Q: The target is a HAD family hydrolase from Dickeya.

Target sequence: MLPLAPGLVFPGVVEGLALLKGQGYTLAVATSKVFASAKALLEAAGLWSYFDLVLGADMVAHPKPHPEMGLLAMSRLGADAASTAMVGDTTHDLLMAKQAGMAAIGVTWGIHNTDQLKAAEPQVIVDTFSEVVGAAHALLKLSSSPVSYC

Starting minibinder: SREELARLYRRLQRENPEMFRRFRRRRREAEAEEEEEELTEEEEEEEEMLEFLQLMLMRILAQIIIMPNRGGRRRQ

Predicted complex (target, then binder):
Amino acid sequence: MLPLAPGLVFPGVVEGLALLKGQGYTLAVATSKVFASAKALLEAAGLWSYFDLVLGADMVAHPKPHPEMGLLAMSRLGADAASTAMVGDTTHDLLMAKQAGMAAIGVTWGIHNTDQLKAAEPQVIVDTFSEVVGAAHALLKLSSSPVSYC
Amino acid sequence: SREELARLYRRLQRENPEMFRRFRRRRREAEAEEEEEELTEEEEEEEEMLEFLQLMLMRILAQIIIMPNRGGRRRQ
């Protein structure tokens, strides 16, 4: 019985995470939950290994929308903000991204609806995890991997 | 195991009481609309637990950072 609860995962999530990793992206969780709870959920769902870093609220001094958590993730994984996107379901997530200099992708399956998310002016708002994959690719491909122009 | 899931469920419930109350309210509204259940109370509680854990997982997946591969960076 591994993972512990395979039915927890929405359709498209495993495939989307696999596509992101296969395209060479580095993934971090930057959650307002405490680390132990985030870890337990990801392990129960069989998703832990997709993430190169998991940050919980207990690992920073300043909560979202303060940029600390986003800056910490990029520092730990050696990323530039201009080539980085934050996925968020609240304006606090999206504002954190903005203050850290990242692109912001809003998602509607969580706490805030489309109208609420628009207030933080994300680059795009999508409804499914599959759409997150496409949005990230579009936003980061143009900024990080142009043909011959490093 | 299911015991581990039940402990996680109770922990997340305690950590997220407002989300849990909202989840229960929406679930009750959906049941009233659909009507019937042939599940025992224990089966209903297990289904509720798994649905809440799924909701909480999807919240985690809505709080991620996507970064370029280190391949664009020198590892010299």

A: All structures and changes in binding here come from computation, with nothing measured.

Q: The first design makes L50A, Q63R, I65A and I66E in the binder. Leu50 grazes target Leu8, Gln63 hydrogen-bonds to target Thr31 and Lys64, Ile65 meets target Met86, and Ile66 sits among target Leu20, Leu27 and Val87. What happens?

A: It underperforms badly in silico. No reliable bound structure emerges, so there are no new contacts to read. Putting a charge in the hydrophobic surroundings of position 66 is a plausible cause, as is bringing arginine near target Lys64.

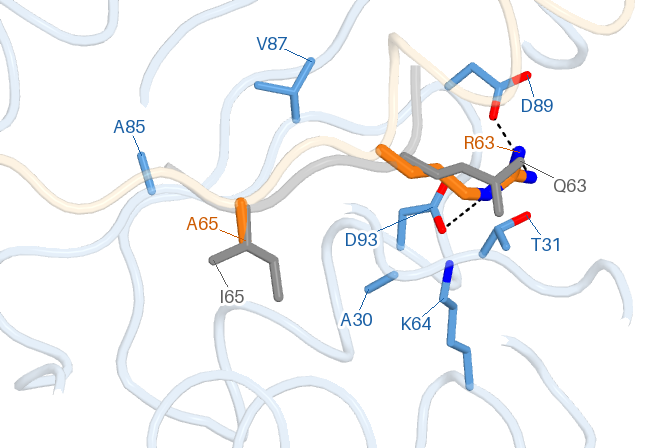
Q63R and I65A are shown with old side chains in gray, new ones in orange, and target residues including Ala30, Lys64 and Asp89 in blue. These views use one predicted model apiece and draw its polar contacts as dashes; the text goes by what most predictions agree on, which may be fewer bonds.

Q: What about L50M and Q54R in the third helix, with Q63E in the strand? Leu50 and Gln63 start as before, while Gln54 hydrogen-bonds to the target backbone at Gly7 and Leu8.

A: The modelled interaction gets stronger, and this becomes the parent sequence. Met50 rests against target Leu8, and Arg54 keeps the bond to target Gly7. Glu63 retains its bond to target Thr31 and forms a salt bridge with target Lys64, which may outweigh repulsion from nearby target Asp93.

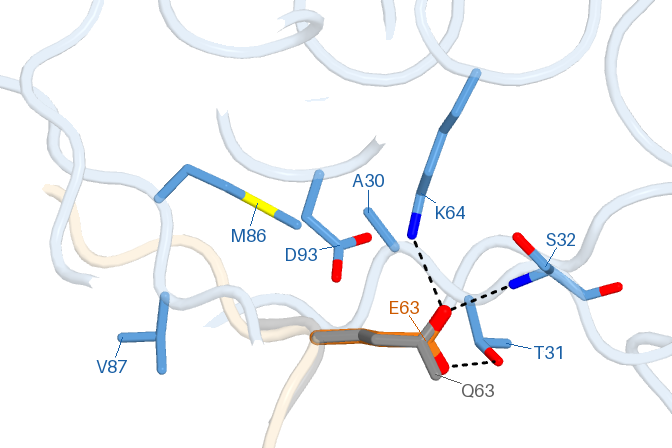
Q63E is shown with target Thr31, Ser32, Lys64 and Asp93.

Q: How do L5F, A62Y and R70K fare? Leu5 brushes target Ala44, Ala62 lies against target Asp89 and Trp109, and Arg70 has no lasting contact.

A: The modelled interaction gets much weaker. Phe5 and Lys70 gain contacts, and Tyr62 reaches target Phe10, Val107 and Phe129, but binder Met58 loses its backbone hydrogen bond to target Trp109. The large ring may displace the end of the third helix.

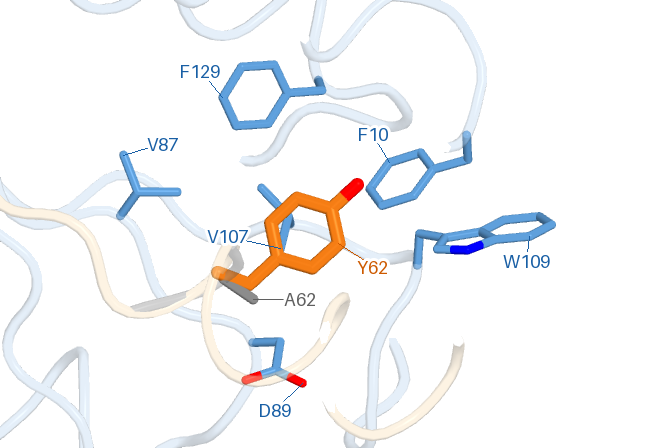
A62Y appears among target Phe10, Asp89, Trp109 and Phe129.

Q: And L53R, I66V and R75D? Leu53 touches target Leu41, Ile66 meets target Tyr25, Leu27, Val87 and Ala136, and Arg75 is free in the tail.

A: This design underperforms by a wide margin in silico. Val66 trades target Val87 and Ala136 for Leu140, Arg53 lies against target Leu41 and Ala44, and Asp75 stays free. An underfilled pocket and a charge on a nonpolar surface could both contribute.

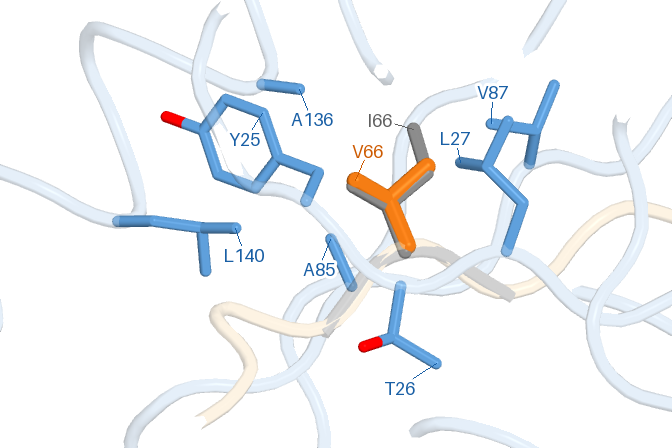
I66V is drawn with target Tyr25, Leu27, Val87 and Leu140.

Q: Suppose R11Q and Q13M accompany the reversions M50L and E63Q. Arg11 skims target Ser37, Gln13 has no partner, Met50 touches target Leu8, and Glu63 pairs with target Lys64.

A: The modelled interaction weakens. Gln11 and Met13 add no contacts, Leu50 only grazes target Leu8, and Gln63 has a neutral hydrogen bond in place of the salt bridge. That suggests Met50, Glu63 or both are useful.

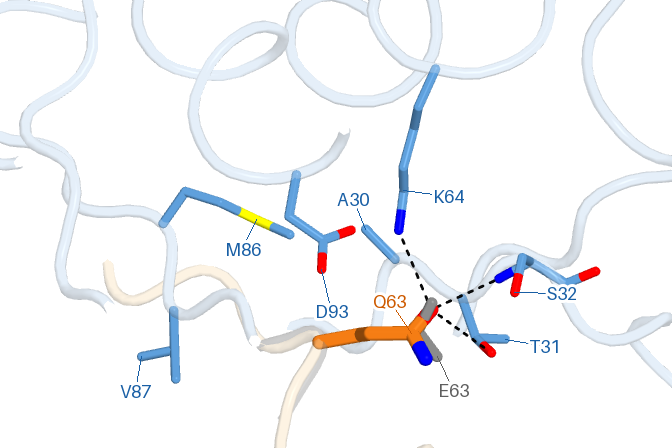
E63Q is shown beside target Thr31, Lys64 and Asp93.

Q: What do L12A, L57E and R74W do? Leu12 lightly touches target Ser37 and Leu41, Leu57 nestles among target Leu8, Val9, Leu41, Ala45 and Leu47, and Arg74 is unengaged.

A: The design underperforms in silico. Glu57 loses target Val9 and Leu47, Ala12 falls out of contact, and Trp74 merely skims the target's C-terminal end. The likeliest cost is stripping water from a carboxylate to place it in a hydrophobic patch.

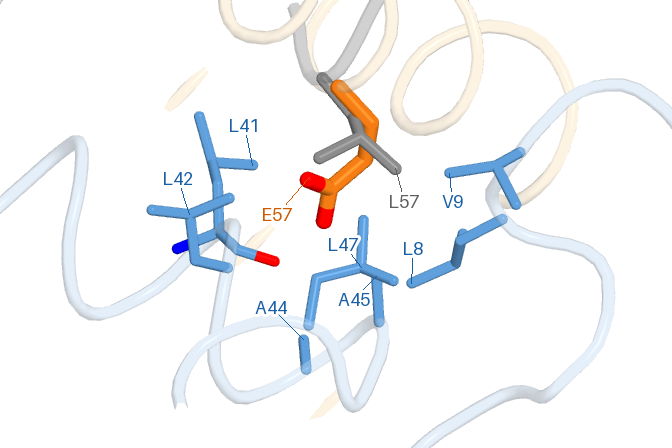
L57E appears with target Leu8, Val9, Leu41 and Leu47.

Q: Next are Q13M, E47R, M50L and E63Q. Gln13 and Glu47 have no stable partners, while Met50 and Glu63 engage target Leu8 and Lys64. What is the result?

A: The modelled interaction is weaker than with the parent sequence. Met13 and Arg47 stay off the target, the salt bridge disappears, and position 50 loosens. This again points to the reversions, without separating them or excluding an effect of Q13M.

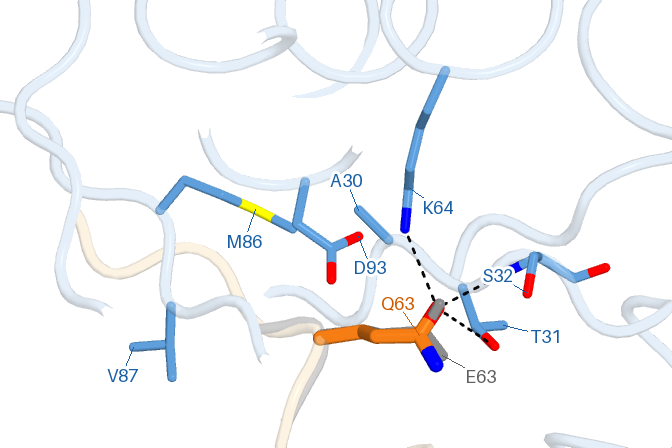
E63Q is drawn with target Ala30, Ser32 and Lys64.

Q: How about L61F, A62G and R74Y? Leu61 contacts target Val13 and Leu47, Ala62 meets target Asp89 and Trp109, and Arg74 is free.

A: In silico, it underperforms. Phe61 reaches further, to target Leu42, Phe51 and Phe129, but binder Leu57 loses target Leu47. Gly62 keeps only its backbone bond, and Tyr74 finds no partner. The ring may crowd its neighbours, while glycine removes packing and may loosen the helix.

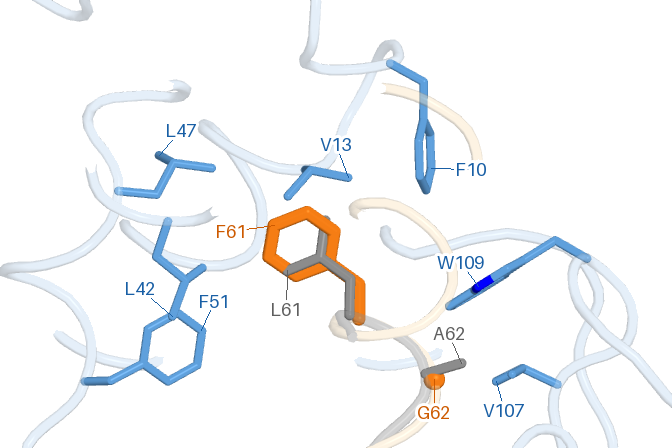
L61F and A62G are shown with target Val13, Leu47, Phe51 and Trp109.

Q: What follows from L8I, R54M and E63R? Binder Leu8 touches target Ala40 and Leu41, Arg54 bonds to target Gly7, and Glu63 pairs with target Lys64.

A: The modelled interaction gets weaker. Ile8 loses target Leu41, and Met54 cannot make the hydrogen bond. Arg63 forms salt bridges with target Asp89 and Asp93 but approaches target Lys33 and Lys64, so repulsion may offset its new pairings.

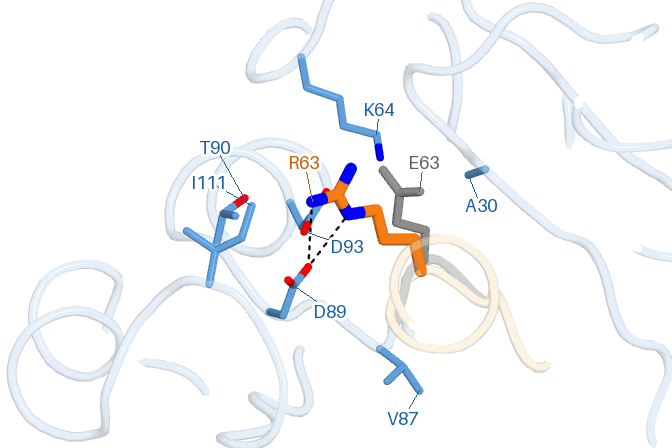
E63R appears with target Lys64, Asp89 and Asp93.

Q: And M56S, E63H and R75N? Met56 leans on target Lys33, Glu63 engages target Thr31, Ser32 and Lys64, and Arg75 has no partner.

A: This design underperforms the parent sequence in silico. His63 hydrogen-bonds to target Asp89 and Asp93, giving up glutamate's side-chain partners, and binder Ala62 loses its backbone bond to target Asp89. Ser56 makes only faint contact, and Asn75 none. The exchange at 63 looks unfavorable, though the smaller residue at 56 may matter too.

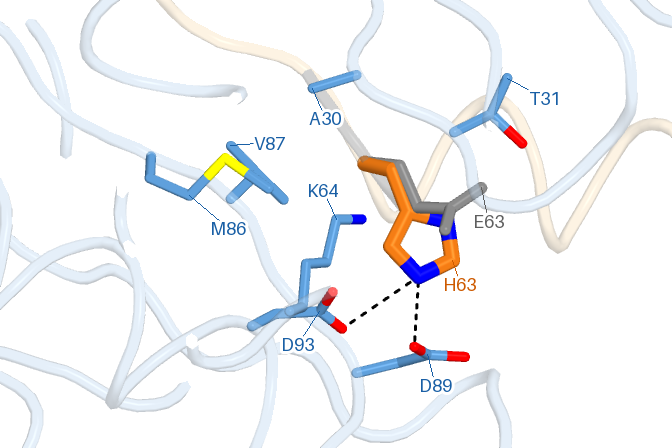
E63H is drawn with target Thr31, Lys64, Asp89 and Asp93.

Q: Consider R11E, L61I and A62S. Arg11 brushes target Ser37, Leu61 meets target Val13 and Leu47, and Ala62 rests against target Asp89 and Trp109.

A: These substitutions weaken the modelled interaction. Glu11 remains peripheral, and Ile61 loses target Leu47. Ser62 hydrogen-bonds to target Trp109, while binder Met58 loses its own bond to that residue. Serine may simply compete for it, and isoleucine's branching near the backbone may fit less well.

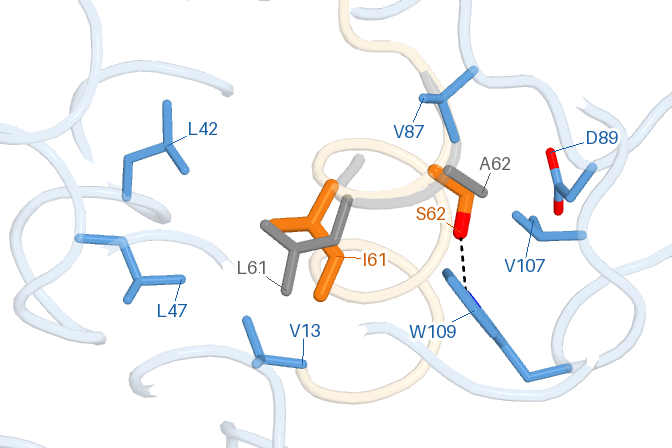
A62S and L61I are shown with target Val13, Leu47, Asp89 and Trp109.

Q: What about L8I, M19E, E47R and E48D? Binder Leu8 touches target Ala40 and Leu41, Met19 in the second helix grazes target Ile111, and Glu47 and Glu48 have no lasting contacts.

A: It outperforms in silico and becomes the parent sequence. Ile8 keeps the same partners, Glu19 forms a salt bridge with target Lys33, and Arg47 and Asp48 stay off the target. Binder Leu61 also gains target Phe10 and Phe51. The charge pair and the added packing may both help, but no substitution is isolated.

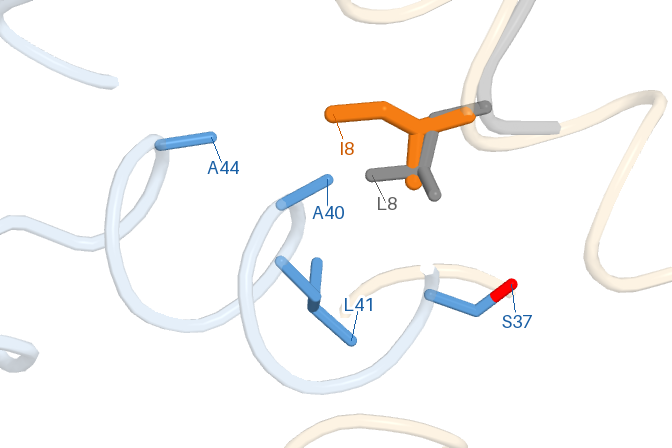
L8I appears beside target Ser37, Ala40, Leu41 and Ala44.

Q: How do L5F, E19D, L57V and L61F compare? Leu5 skims target Ala44, Glu19 pairs with target Lys33, and Leu57 and Leu61 share the hydrophobic surface around target Leu47.

A: The modelled interaction becomes far weaker. The shorter Asp19 loses the salt bridge, and Val57 no longer reaches target Val9 or Leu47. Phe5 adds target Leu8, while Phe61 adds target Leu17, Leu42 and Phe129 but loses Phe10. Shape seems to matter more here than added hydrophobic bulk.

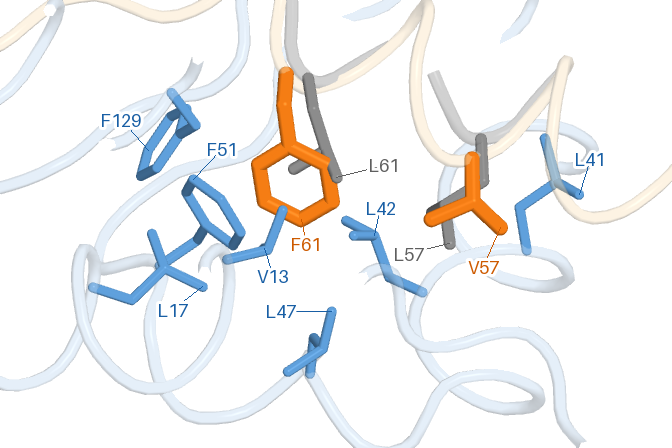
L61F and L57V are drawn with target Val13, Leu41, Leu47 and Phe51.

Q: And L12F, E19A, I64M and P68T? Leu12 touches target Ser37, Glu19 pairs with target Lys33, Ile64 sits among target Phe51, Val87 and Phe129, and Pro68 meets target Ser83.

A: The modelled interaction is essentially unchanged, so the parent sequence stays. Met64 keeps isoleucine's partners, Phe12 adds target Lys33 and Leu41, and Thr68 gains a backbone bond to target Ser83 as binder Asn69 loses one to target Gly24. Ala19 has no salt bridge, so that pairing is either modest in value or compensated here.

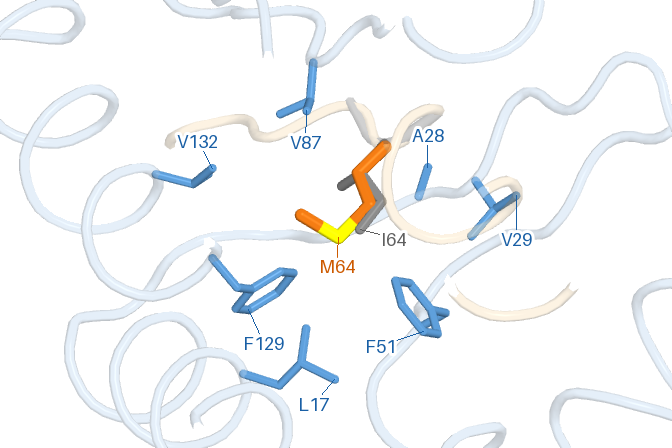
I64M is shown among target Phe51, Val87 and Phe129.

Q: What happens with E15R, M58V, L61F and I64L? Glu15 hydrogen-bonds to target Ser37, Met58 lies against target Phe10 and Trp109, and Leu61 and Ile64 both touch target Phe51.

A: The design underperforms severely in silico. Arg15 loses the hydrogen bond, Val58 loses target Trp109, and binder Glu19 loses its salt bridge. Leu64 keeps the same partners, while Phe61 again shifts away from target Phe10. Poorer fit along the third helix and the lost polar contacts could share the blame.

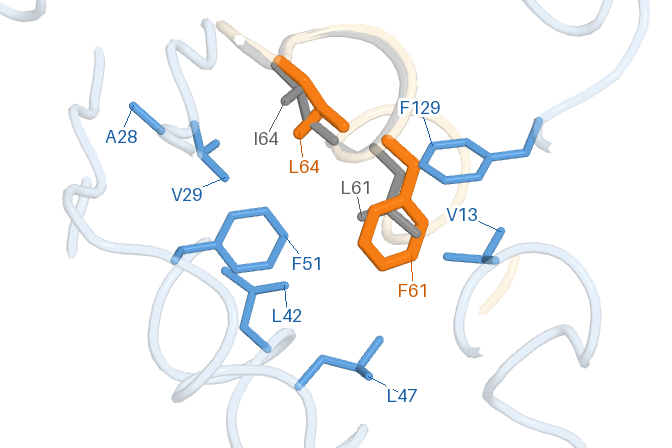
L61F and I64L appear with target Val13, Leu42, Phe51 and Phe129.

Q: Take N16G, R22Q and L53F. Asn16, in a loop, touches target Lys33, Arg22 brushes target Ile111, and Leu53 meets target Leu41.

A: The modelled interaction weakens sharply. Gly16 and Gln22 make no stable contacts. Phe53 spreads onto target Leu4 and Ala44, while binder Ile8, Leu12 and Met50 each lose a partner. The ring may push its neighbours aside, and glycine may make the loop too flexible.

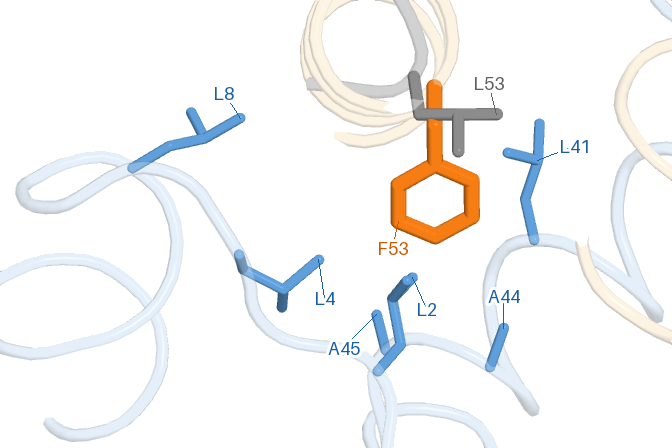
L53F is drawn with target Leu4, Leu8, Leu41 and Ala44.

Q: What of E15L, M56S, E63R and P68G? Glu15 bonds to target Ser37, Met56 skims target Lys33 and Leu41, Glu63 pairs with target Lys64, and Pro68 touches target Ser83.

A: In silico, this underperforms heavily. Leu15 loses the hydrogen bond, Ser56 stays marginal, and Gly68 swaps packing for a backbone bond. Arg63 pairs with target Asp89 and Asp93 but sits near target Lys64, and binder Arg59 loses its bridge to target Asp89. The arginines may be competing for one partner.

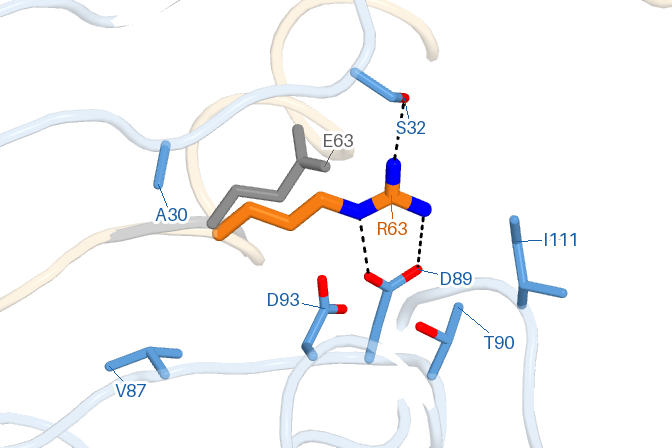
E63R is shown with target Ser32, Asp89 and Asp93.

Q: How do M50F, I60V, L61T and A62P fare? Met50 touches target Leu8, Ile60 meets target Val29, Lys33, Ala38 and Leu42, Leu61 sits by target Val13 and Leu47, and Ala62 bonds to the backbone of target Asp89.

A: The modelled interaction gets much weaker. Phe50 and Thr61 make only glancing contacts, and Val60 loses target Val29 and Ala38. Pro62, which lacks an amide hydrogen, bonds to target Gly88 instead. Lost hydrophobic packing is a likely cause, perhaps compounded by proline distorting the helix end.

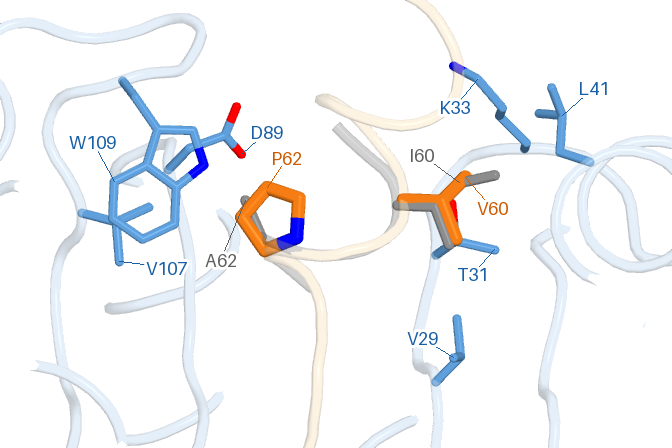
I60V and A62P appear with target Val29, Lys33, Asp89 and Trp109.

Q: And R11Q, E43Q and I65A? Arg11 touches target Ser37, Glu43 is unengaged, and Ile65 lies against target Ala30, Met86 and Met102.

A: It performs about level in silico, and the parent sequence is kept. Gln11 hydrogen-bonds to target Ser37, and Gln43 stays free. Ala65 loses the side-chain packing but keeps its backbone bond to target Ala28, which suggests the backbone matters more at this position.

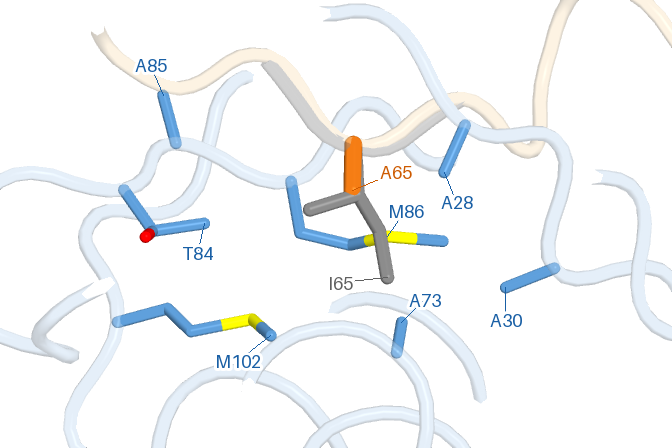
I65A is drawn with target Ala28, Ala30, Met86 and Met102.

Q: Which design comes out best overall?

A: The one carrying L50M, Q54R and Q63E, followed by L8I, M19E, E47R and E48D. It outperforms the starting minibinder in silico, and its interface is confidently predicted.

Final sequence: SREELARIYRRLQRENPEEFRRFRRRRREAEAEEEEEELTEEEEEERDMMEFLRLMLMRILAEIIIMPNRGGRRRQ

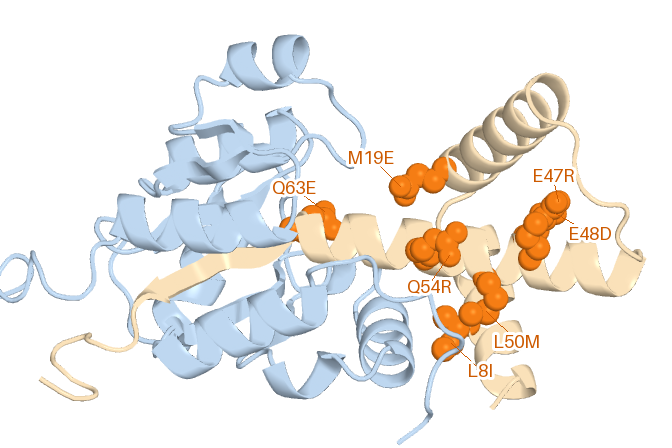
The whole final complex has the target in pale blue and the binder in pale orange, with side chains that differ from the start as orange spheres.

Q: What does this target want from a binder?

A: The predictions favor a hydrophobic helix leading into a strand whose backbone pairs with target strands on both sides. On the binder's helix, that means Leu53, Leu57, Met58, Ile60 and Leu61, followed by a small Ala62 against target Trp109. On its strand, they favor Glu63 facing target Lys64, isoleucine or methionine at 64, and Ile66 filling its pocket, while position 65 appears to tolerate alanine. At the edges, binder Met50, Arg54, Glu15 and Glu19 supply supporting contacts, although the Glu19 salt bridge seems replaceable.

The predictions disfavor designs with charges at binder positions 53, 57 or 66, aromatic rings at 53, 61 or 62, valine at 57, 58, 60 or 66, or arginine or histidine at 63. Because the substitutions come in groups, each single-position preference remains an inference.